# A minibinder against a DUF3127 domain-containing protein

A lone tryptophan on a helix was the most distinctive residue of this site on a DUF3127 domain-containing protein from Flavobacteriia. Nearby, a strand offered its backbone for pairing. All structures, and whether each change helped or hurt binding, were computed and never checked by experiment.

Target sequence: MKDLLTSIKAQTSNSFSRQFTVTEPKADKTGKLKLWDLLTEIEESTSEPTKQLCSVAPEYEKHRRNVNLDKFSDAHLGDEVEILARFYPSEKRTVKLRLFVRVLKGPKRTKKVARAEYTYEAVHEKQLSKAS

Starting binder: MSSSRSSAVILTIRFTRTRDADGDLRENLSIDFFISAAATEEPLSEDEIEVTPVDSDPASAFDADDIADLRRIFFRGLRPLGRFSIR

Here is the predicted structure of the unmutated complex.
Amino acid sequence: MKDLLTSIKAQTSNSFSRQFTVTEPKADKTGKLKLWDLLTEIEESTSEPTKQLCSVAPEYEKHRRNVNLDKFSDAHLGDEVEILARFYPSEKRTVKLRLFVRVLKGPKRTKKVARAEYTYEAVHEKQLSKAS
Amino acid sequence: MSSSRSSAVILTIRFTRTRDADGDLRENLSIDFFISAAATEEPLSEDEIEVTPVDSDPASAFDADDIADLRRIFFRGLRPLGRFSIR
Repeated sequence: MKDLLTSIKAQTSNSFSRQFTVTEPKADKTGKLKLWDLLTEIEESTSEPTKQLCSVAPEYEKHRRNVNLDKFSDAHLGDEVEILARFYPSEKRTVKLRLFVRVLKGPKRTKKVARAEYTYEAVHEKQLSKAS
Repeated sequence: MSSSRSSAVILTIRFTRTRDADGDLRENLSIDFFISAAATEEPLSEDEIEVTPVDSDPASAFDADDIADLRRIFFRGLRPLGRFSIR
């Protein structure tokens, strides 16, 4: 395999999509999606991408080095929210998954809610053997 | 090492809030993960995830419920690849 992204695309898509509705338990008293529930939905949206990543490159074992979330606006009770995830190239034995969170307002209208970036790092076998 | 618990995973969390020029709230959450070498030899349990908030604003300090929620959220992300335990 020449490139991790090329290997992912060869098996399936480099892009993943998931939708959810902001329900009453996920909203605060003012009707805004709670930050922790947003984070939960983002984390859950990484499940399928990371399953695919590990099928192609098991050395990544889903070892997150960093998660960065920028929140720009609120989703509200009753909103349909889409989380779009894509793998991006990175350096030095790392892979990045970027997630874009938006409210679906109509056929071609969305409102940007948040952007997250997960950085995964390959696990070195020698580190594991040193612990034994 | 006189560390109390053999924490397998340490989450260092920075949370900042700013208002842009239009007065709209902008929030950033940055989480760094450190996985100790010892953690790779034993099953990981949720209580082995230490959450360390790093912020200078007391009004945005995390309470115990926030810490527990963050632990729970990220414990699930660590489990699908065989790094899990049930305690």

In the starting model, the binder's second strand paired with target R65, V67, L69 and K71. The binder's helix lay against the tryptophan, W36, and reached target L39, E43 and E44.

## The paired strand and its neighbouring loops

The first mutant, T40R, replaced a binder loop threonine that rested on target L128. The predicted effect was positive, and the swap was kept. The arginine had no steady partner in this model, and binder L81 lost its contact with target E61, leaving the gain unexplained. Later models placed R40 against target E61 and H63, so charge attraction may have contributed.

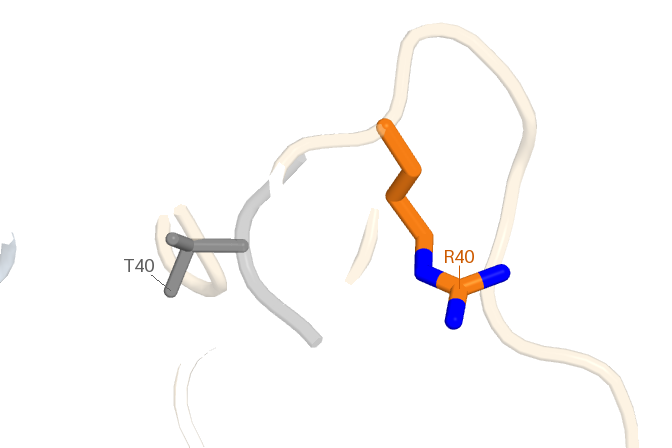
T40R, with the old binder laid onto the new pose, the old side chain gray and the new one orange; target residues, otherwise blue, are too distant to be drawn. Only one of the repeated predictions is pictured each time, with dashes for its possible hydrogen bonds; the text follows the consensus of the predictions, so the two can differ.

I31V/F62Y/F74A/S85T changed a strand isoleucine whose backbone bonded to target N66 and V67, a loop phenylalanine on W36, a helix phenylalanine on L39 and E43, and a loop serine with no steady partner. The result was a large predicted loss. No reliable complex emerged, perhaps because trimming I31 and F74 removed too much hydrophobic bulk.

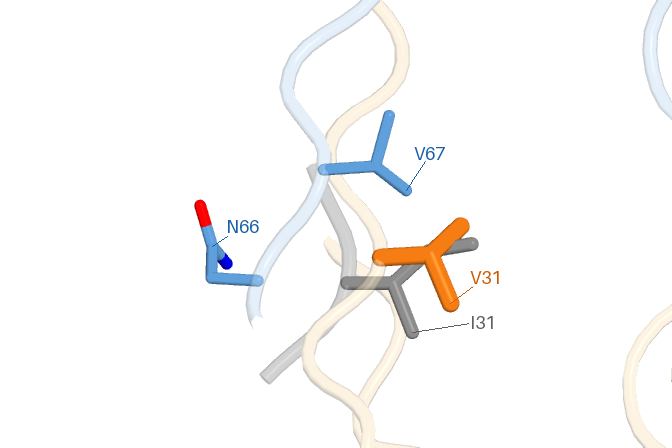
I31V beside target N66 and V67.

S30N altered a strand serine that only grazed target N66, V67 and N68. This mutant came out ahead in the prediction and became the best design so far. The asparagine hydrogen-bonded to target N66 and N68, probably because its longer side chain, with an amide that both donates and accepts, reached partners that serine could not.

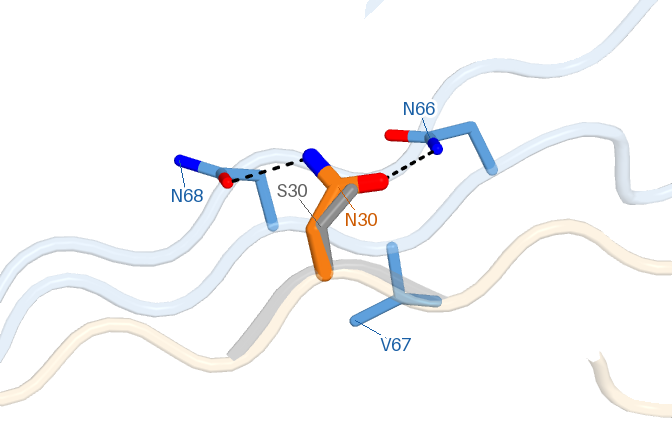
S30N with target N66, V67 and N68.

In L25V/I35F/R40K/L70A, the old strand residues L25 and I35 brushed target K71/F72 and H63, respectively. Binder R40 by now formed a salt bridge with target E61 and leaned on H63, while helix residue L70 met target W36. The mutant was a poorer predicted binder. F35 settled against target K62 and H63, and V25 and A70 kept their contacts, but K40 lacked the salt bridge, which may have outweighed the added packing.

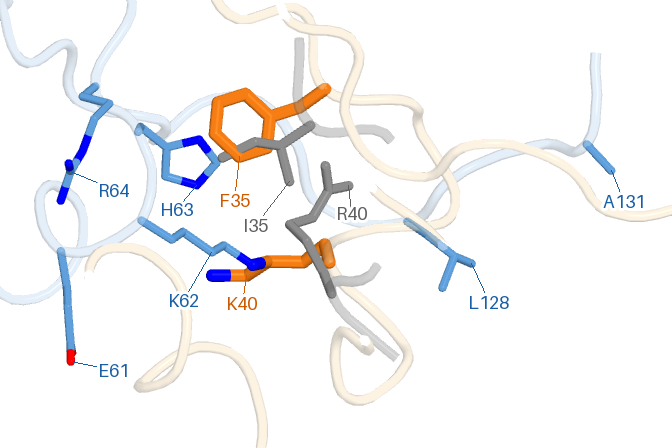
R40K and I35F near target E61, K62, H63 and L128.

F15Y/E27D/L29Y/D32Y involved both binder strands. F15 had touched target L35, E27 had held K71 by backbone pairing and a salt bridge, L29 had paired with L69, and D32 had hydrogen-bonded to N66. The predicted effect was negative. Y29 packed against target L35 and L69, and Y32 against N66, but Y15 lost its contact, as did hydrogen bonds from binder positions 30, 31 and 32. D27 kept only its backbone pairing, suggesting that aspartate was too short for the salt bridge.

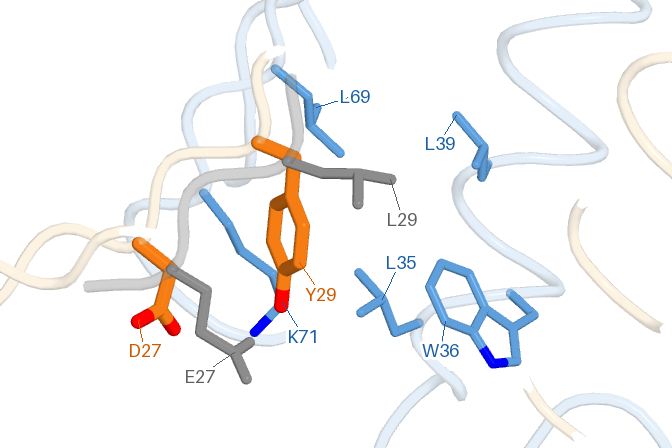
L29Y and E27D with target L35, W36, L69 and K71.

## Where strand and helix met the target

N30S/I31Q/R40Y/R76H changed binder N30 (bonded to target N66 and N68), I31 (backbone bonds to N66 and V67), R40 (on E61 and H63) and helix residue R76 (then just brushing T40 and E44). It came out far behind in the prediction, with no dependable placement on the target. Undoing the earlier asparagine gain probably contributed, and polar glutamine may have suited position 31 badly.

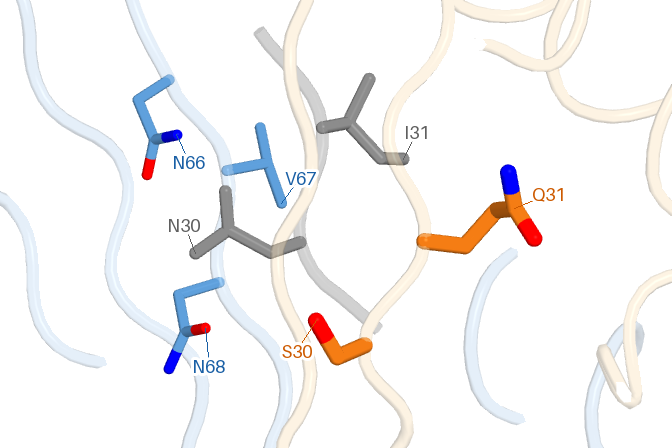
N30S and I31Q laid onto the earlier design's pose, beside target N66, V67 and N68.

F15L/F33I/F74M/P80Y replaced three binder phenylalanines: F15 on target L35, F33 along R64 to V67, and F74 on L39 and E43. The helix proline had no steady contact. This was a better predicted binder, and all four swaps were carried forward. L15 still met target L35 and I33 retained R64 and R65, while M74 and Y80 made only glancing contacts. Binder L29, I31 and I35 gained packing on target W36, V67 and H63, respectively. Slimmer hydrophobic side chains may have let the strand sit closer, though no single swap could be credited.

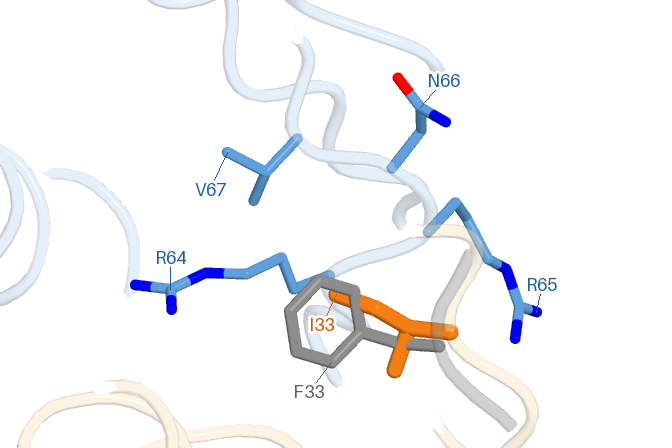
F33I along target R64, R65, N66 and V67.

I31A/D32R/D66N/Y80I altered binder I31 (against target V67, its backbone bonded to N66 and V67), D32 (bonded to N66), helix residue D66 (bonded to and resting on W36) and Y80 (grazing C54). A large predicted loss followed, and the model found no convincing arrangement. Alanine probably gave up the V67 packing, and arginine may have been repelled by target R64 and R65.

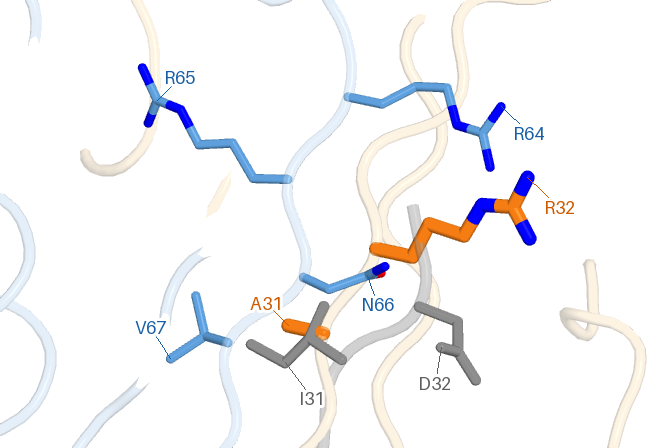
I31A and D32R near target R64 through V67.

Before I33E/I73V/L78V/L81K, binder I33 lay on target R64 and R65, I73 on W36, L39 and E43, L78 on R64, and loop residue L81 on T50, R64 and Y120. The predicted effect was strongly negative. The binder shifted, and although E33 formed a salt bridge with target R65, V73 retained only W36, and V78 and K81 had no steady partners. The new charge pair apparently could not repay the lost hydrophobic packing.

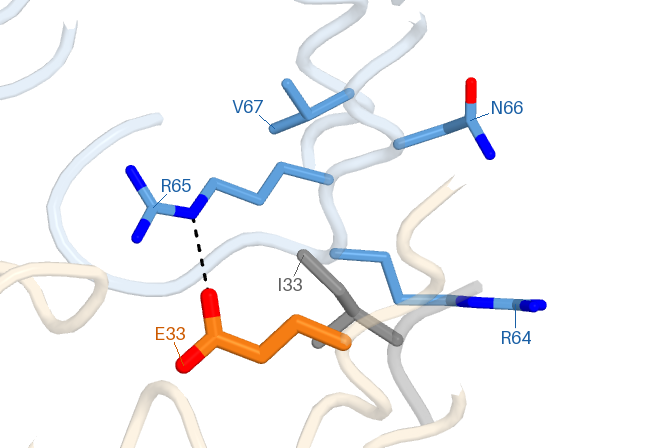
I33E with target R64, R65, N66 and V67.

## Around target K71, W36 and E43

E27Y/L29T/D32H/G77F replaced binder E27 (paired and salt-bridged with target K71), L29 (on W36 and L69), D32 (bonded to N66) and the helix glycine whose backbone bonded to E43. The mutant was a much poorer predicted binder and could not be placed with confidence. A missing charge, reduced packing and crowding at the glycine were all plausible causes.

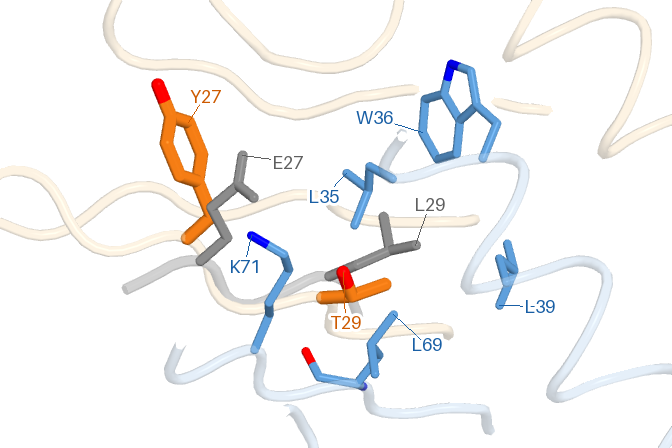
L29T and E27Y laid onto the earlier design's pose, with target W36, L69 and K71.

E27V changed only the strand glutamate that held target K71. It fell far behind in the prediction, leaving no trustworthy pose. Valine generally suits strands and can make the same backbone bonds, so the missing salt bridge was the likely cause, consistent with its disappearance in the earlier aspartate mutant.

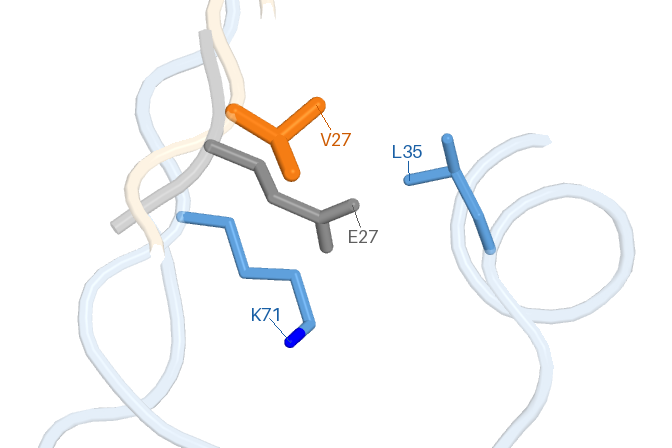
E27V near target L35 and K71.

D24I/I33H/D69W/G77N altered strand residues D24 (brushing target F72) and I33 (on R64 and R65), along with helix residues D69 (on W36) and G77 (bonded to E43). The predicted loss was large. Without a reliable complex the cause remained uncertain, though position 33 had again become more polar and position 77 had again acquired a side chain.

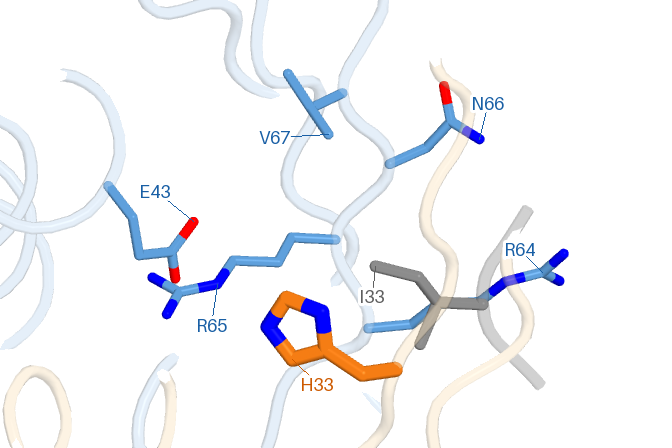
I33H among target E43, R64, R65 and V67.

D69A shortened the binder helix aspartate lying against target W36. Predicted binding was essentially unchanged, and the best design so far kept its aspartate. Alanine still touched W36, and binder R83 gained a backbone hydrogen bond to target E61. The carboxylate therefore seemed dispensable for this contact with the tryptophan.

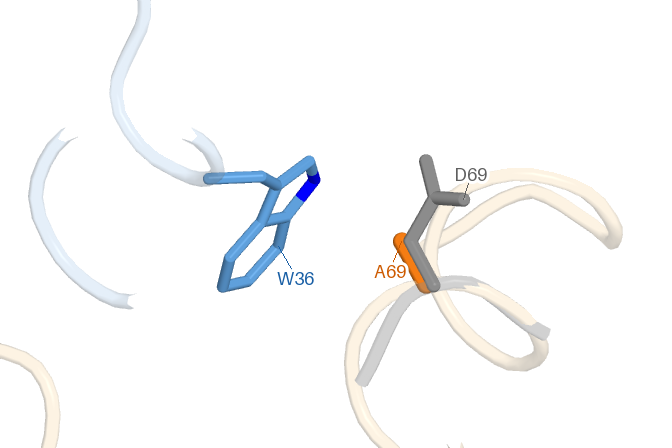
D69A against target W36.

L25R replaced a strand leucine that only skimmed target K71 and F72. The mutant came out far behind in the prediction. The binder moved, losing its salt bridges from E27 to target K71 and from R76 to target E44, as well as I73's packing on target E43. Since valine had preserved the light contacts here, a positive charge beside K71 may have been the disturbance.

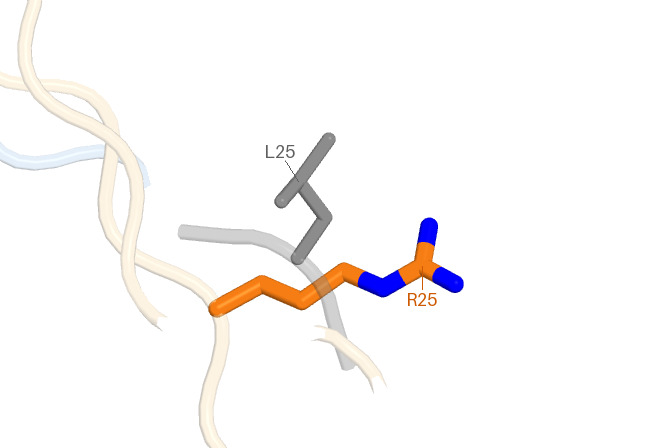
L25R, with the old binder laid onto the new pose and no target residue close enough to be drawn.

L15W/R26Y/R76Y/G77M changed strand residues resting on target L35 and F72, the helix arginine salt-bridged to E44, and the glycine bonded to E43. The predicted effect was strongly negative, and no credible docking resulted. Added bulk at positions 15 and 77 may have prevented a close approach, while tyrosine could not replace the charge at 76.

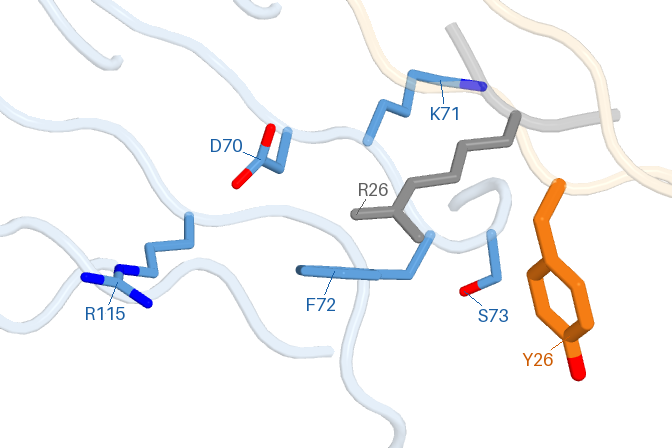
R26Y near target D70, K71, F72 and R115.

## Around target R65 and the binder's terminal loop

In E27Q/D32H/I33E/F62T, the old binder residues had engaged target K71, N66, R64/R65 and W36, respectively. This was a much poorer predicted binder. In a shifted pose, H32 still bonded to target N66 and E33 again bridged to R65, but Q27 lost the K71 salt bridge and T62 left W36. Binder N30 and I31 also lost their bonds to target N66. These losses probably outweighed the new contacts.

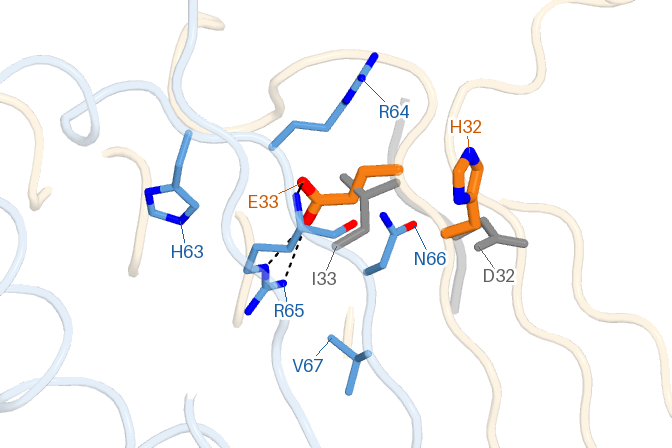
I33E and D32H along target H63 through V67.

G82K replaced a loop glycine that paired backbone to backbone with target K62. The result was a predicted loss. The lysine bonded to the backbone of target P58 instead, and binder L81 left target T50. Glycine's flexibility may have allowed the loop shape needed for the original pairing.

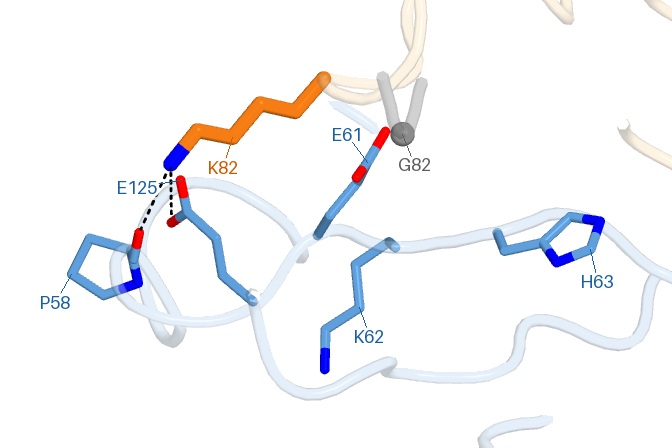
G82K near target P58, E61, K62 and H63.

L81A trimmed the loop leucine nestled among target T50, R64 and Y120. It came out behind in the prediction. Alanine merely brushed target T50, C54 and K62, and binder L78 lost its hold on target R64. Leucine's nonpolar bulk probably filled this patch, where lysine had also failed to keep contact.

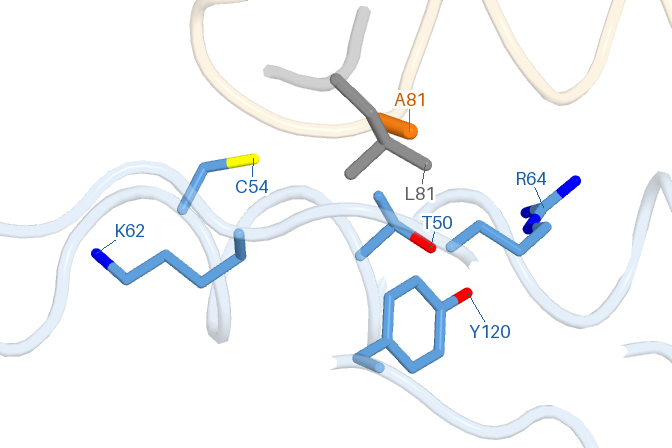
L81A with target T50, C54, R64 and Y120.

## The whole interface

The best design overall combined F15L/S30N/F33I/T40R/F74M/P80Y. It was a far better predicted binder than the start, with a confidently modelled interface.

Final binder: MSSSRSSAVILTIRLTRTRDADGDLRENLNIDIFISAAAREEPLSEDEIEVTPVDSDPASAFDADDIADLRRIMFRGLRYLGRFSIR

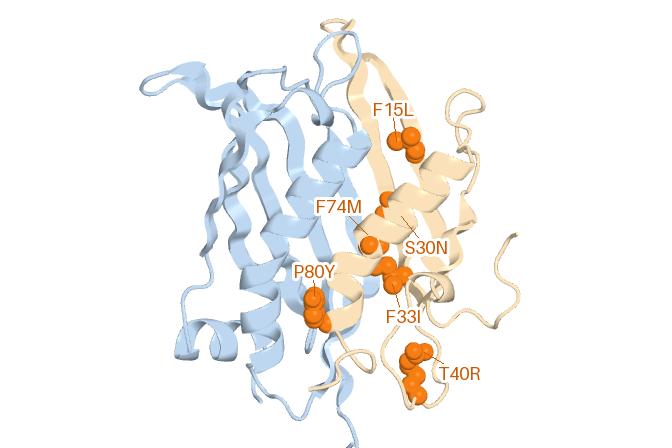
The final complex, with the target pale blue, the binder pale orange and side chains that differ from the start as orange spheres.

The predictions favored a binder strand paired along target R65 to K71, with glutamate at binder position 27 for target K71 and asparagine at 30 for N66 and N68. In the terminal loop they favored leucine at 81 against target T50, R64 and Y120, and glycine at 82 for pairing with K62. Single swaps supported each of these choices, as well as arginine at 40.

Combined swaps gave weaker support for medium-sized hydrophobic residues at binder positions 15, 29, 31 and 33, and for glycine at 77 beside target E43. Binder F62, D66, L70 and I73 surrounded target W36, and R76 paired with target E44, while position 69 tolerated alanine.

The predictions disfavored arginine at binder position 25 and losing the glutamate at 27. Mutants with polar residues at 33, or with any tested replacement of I31 or G77, also fell far behind, though always alongside other swaps.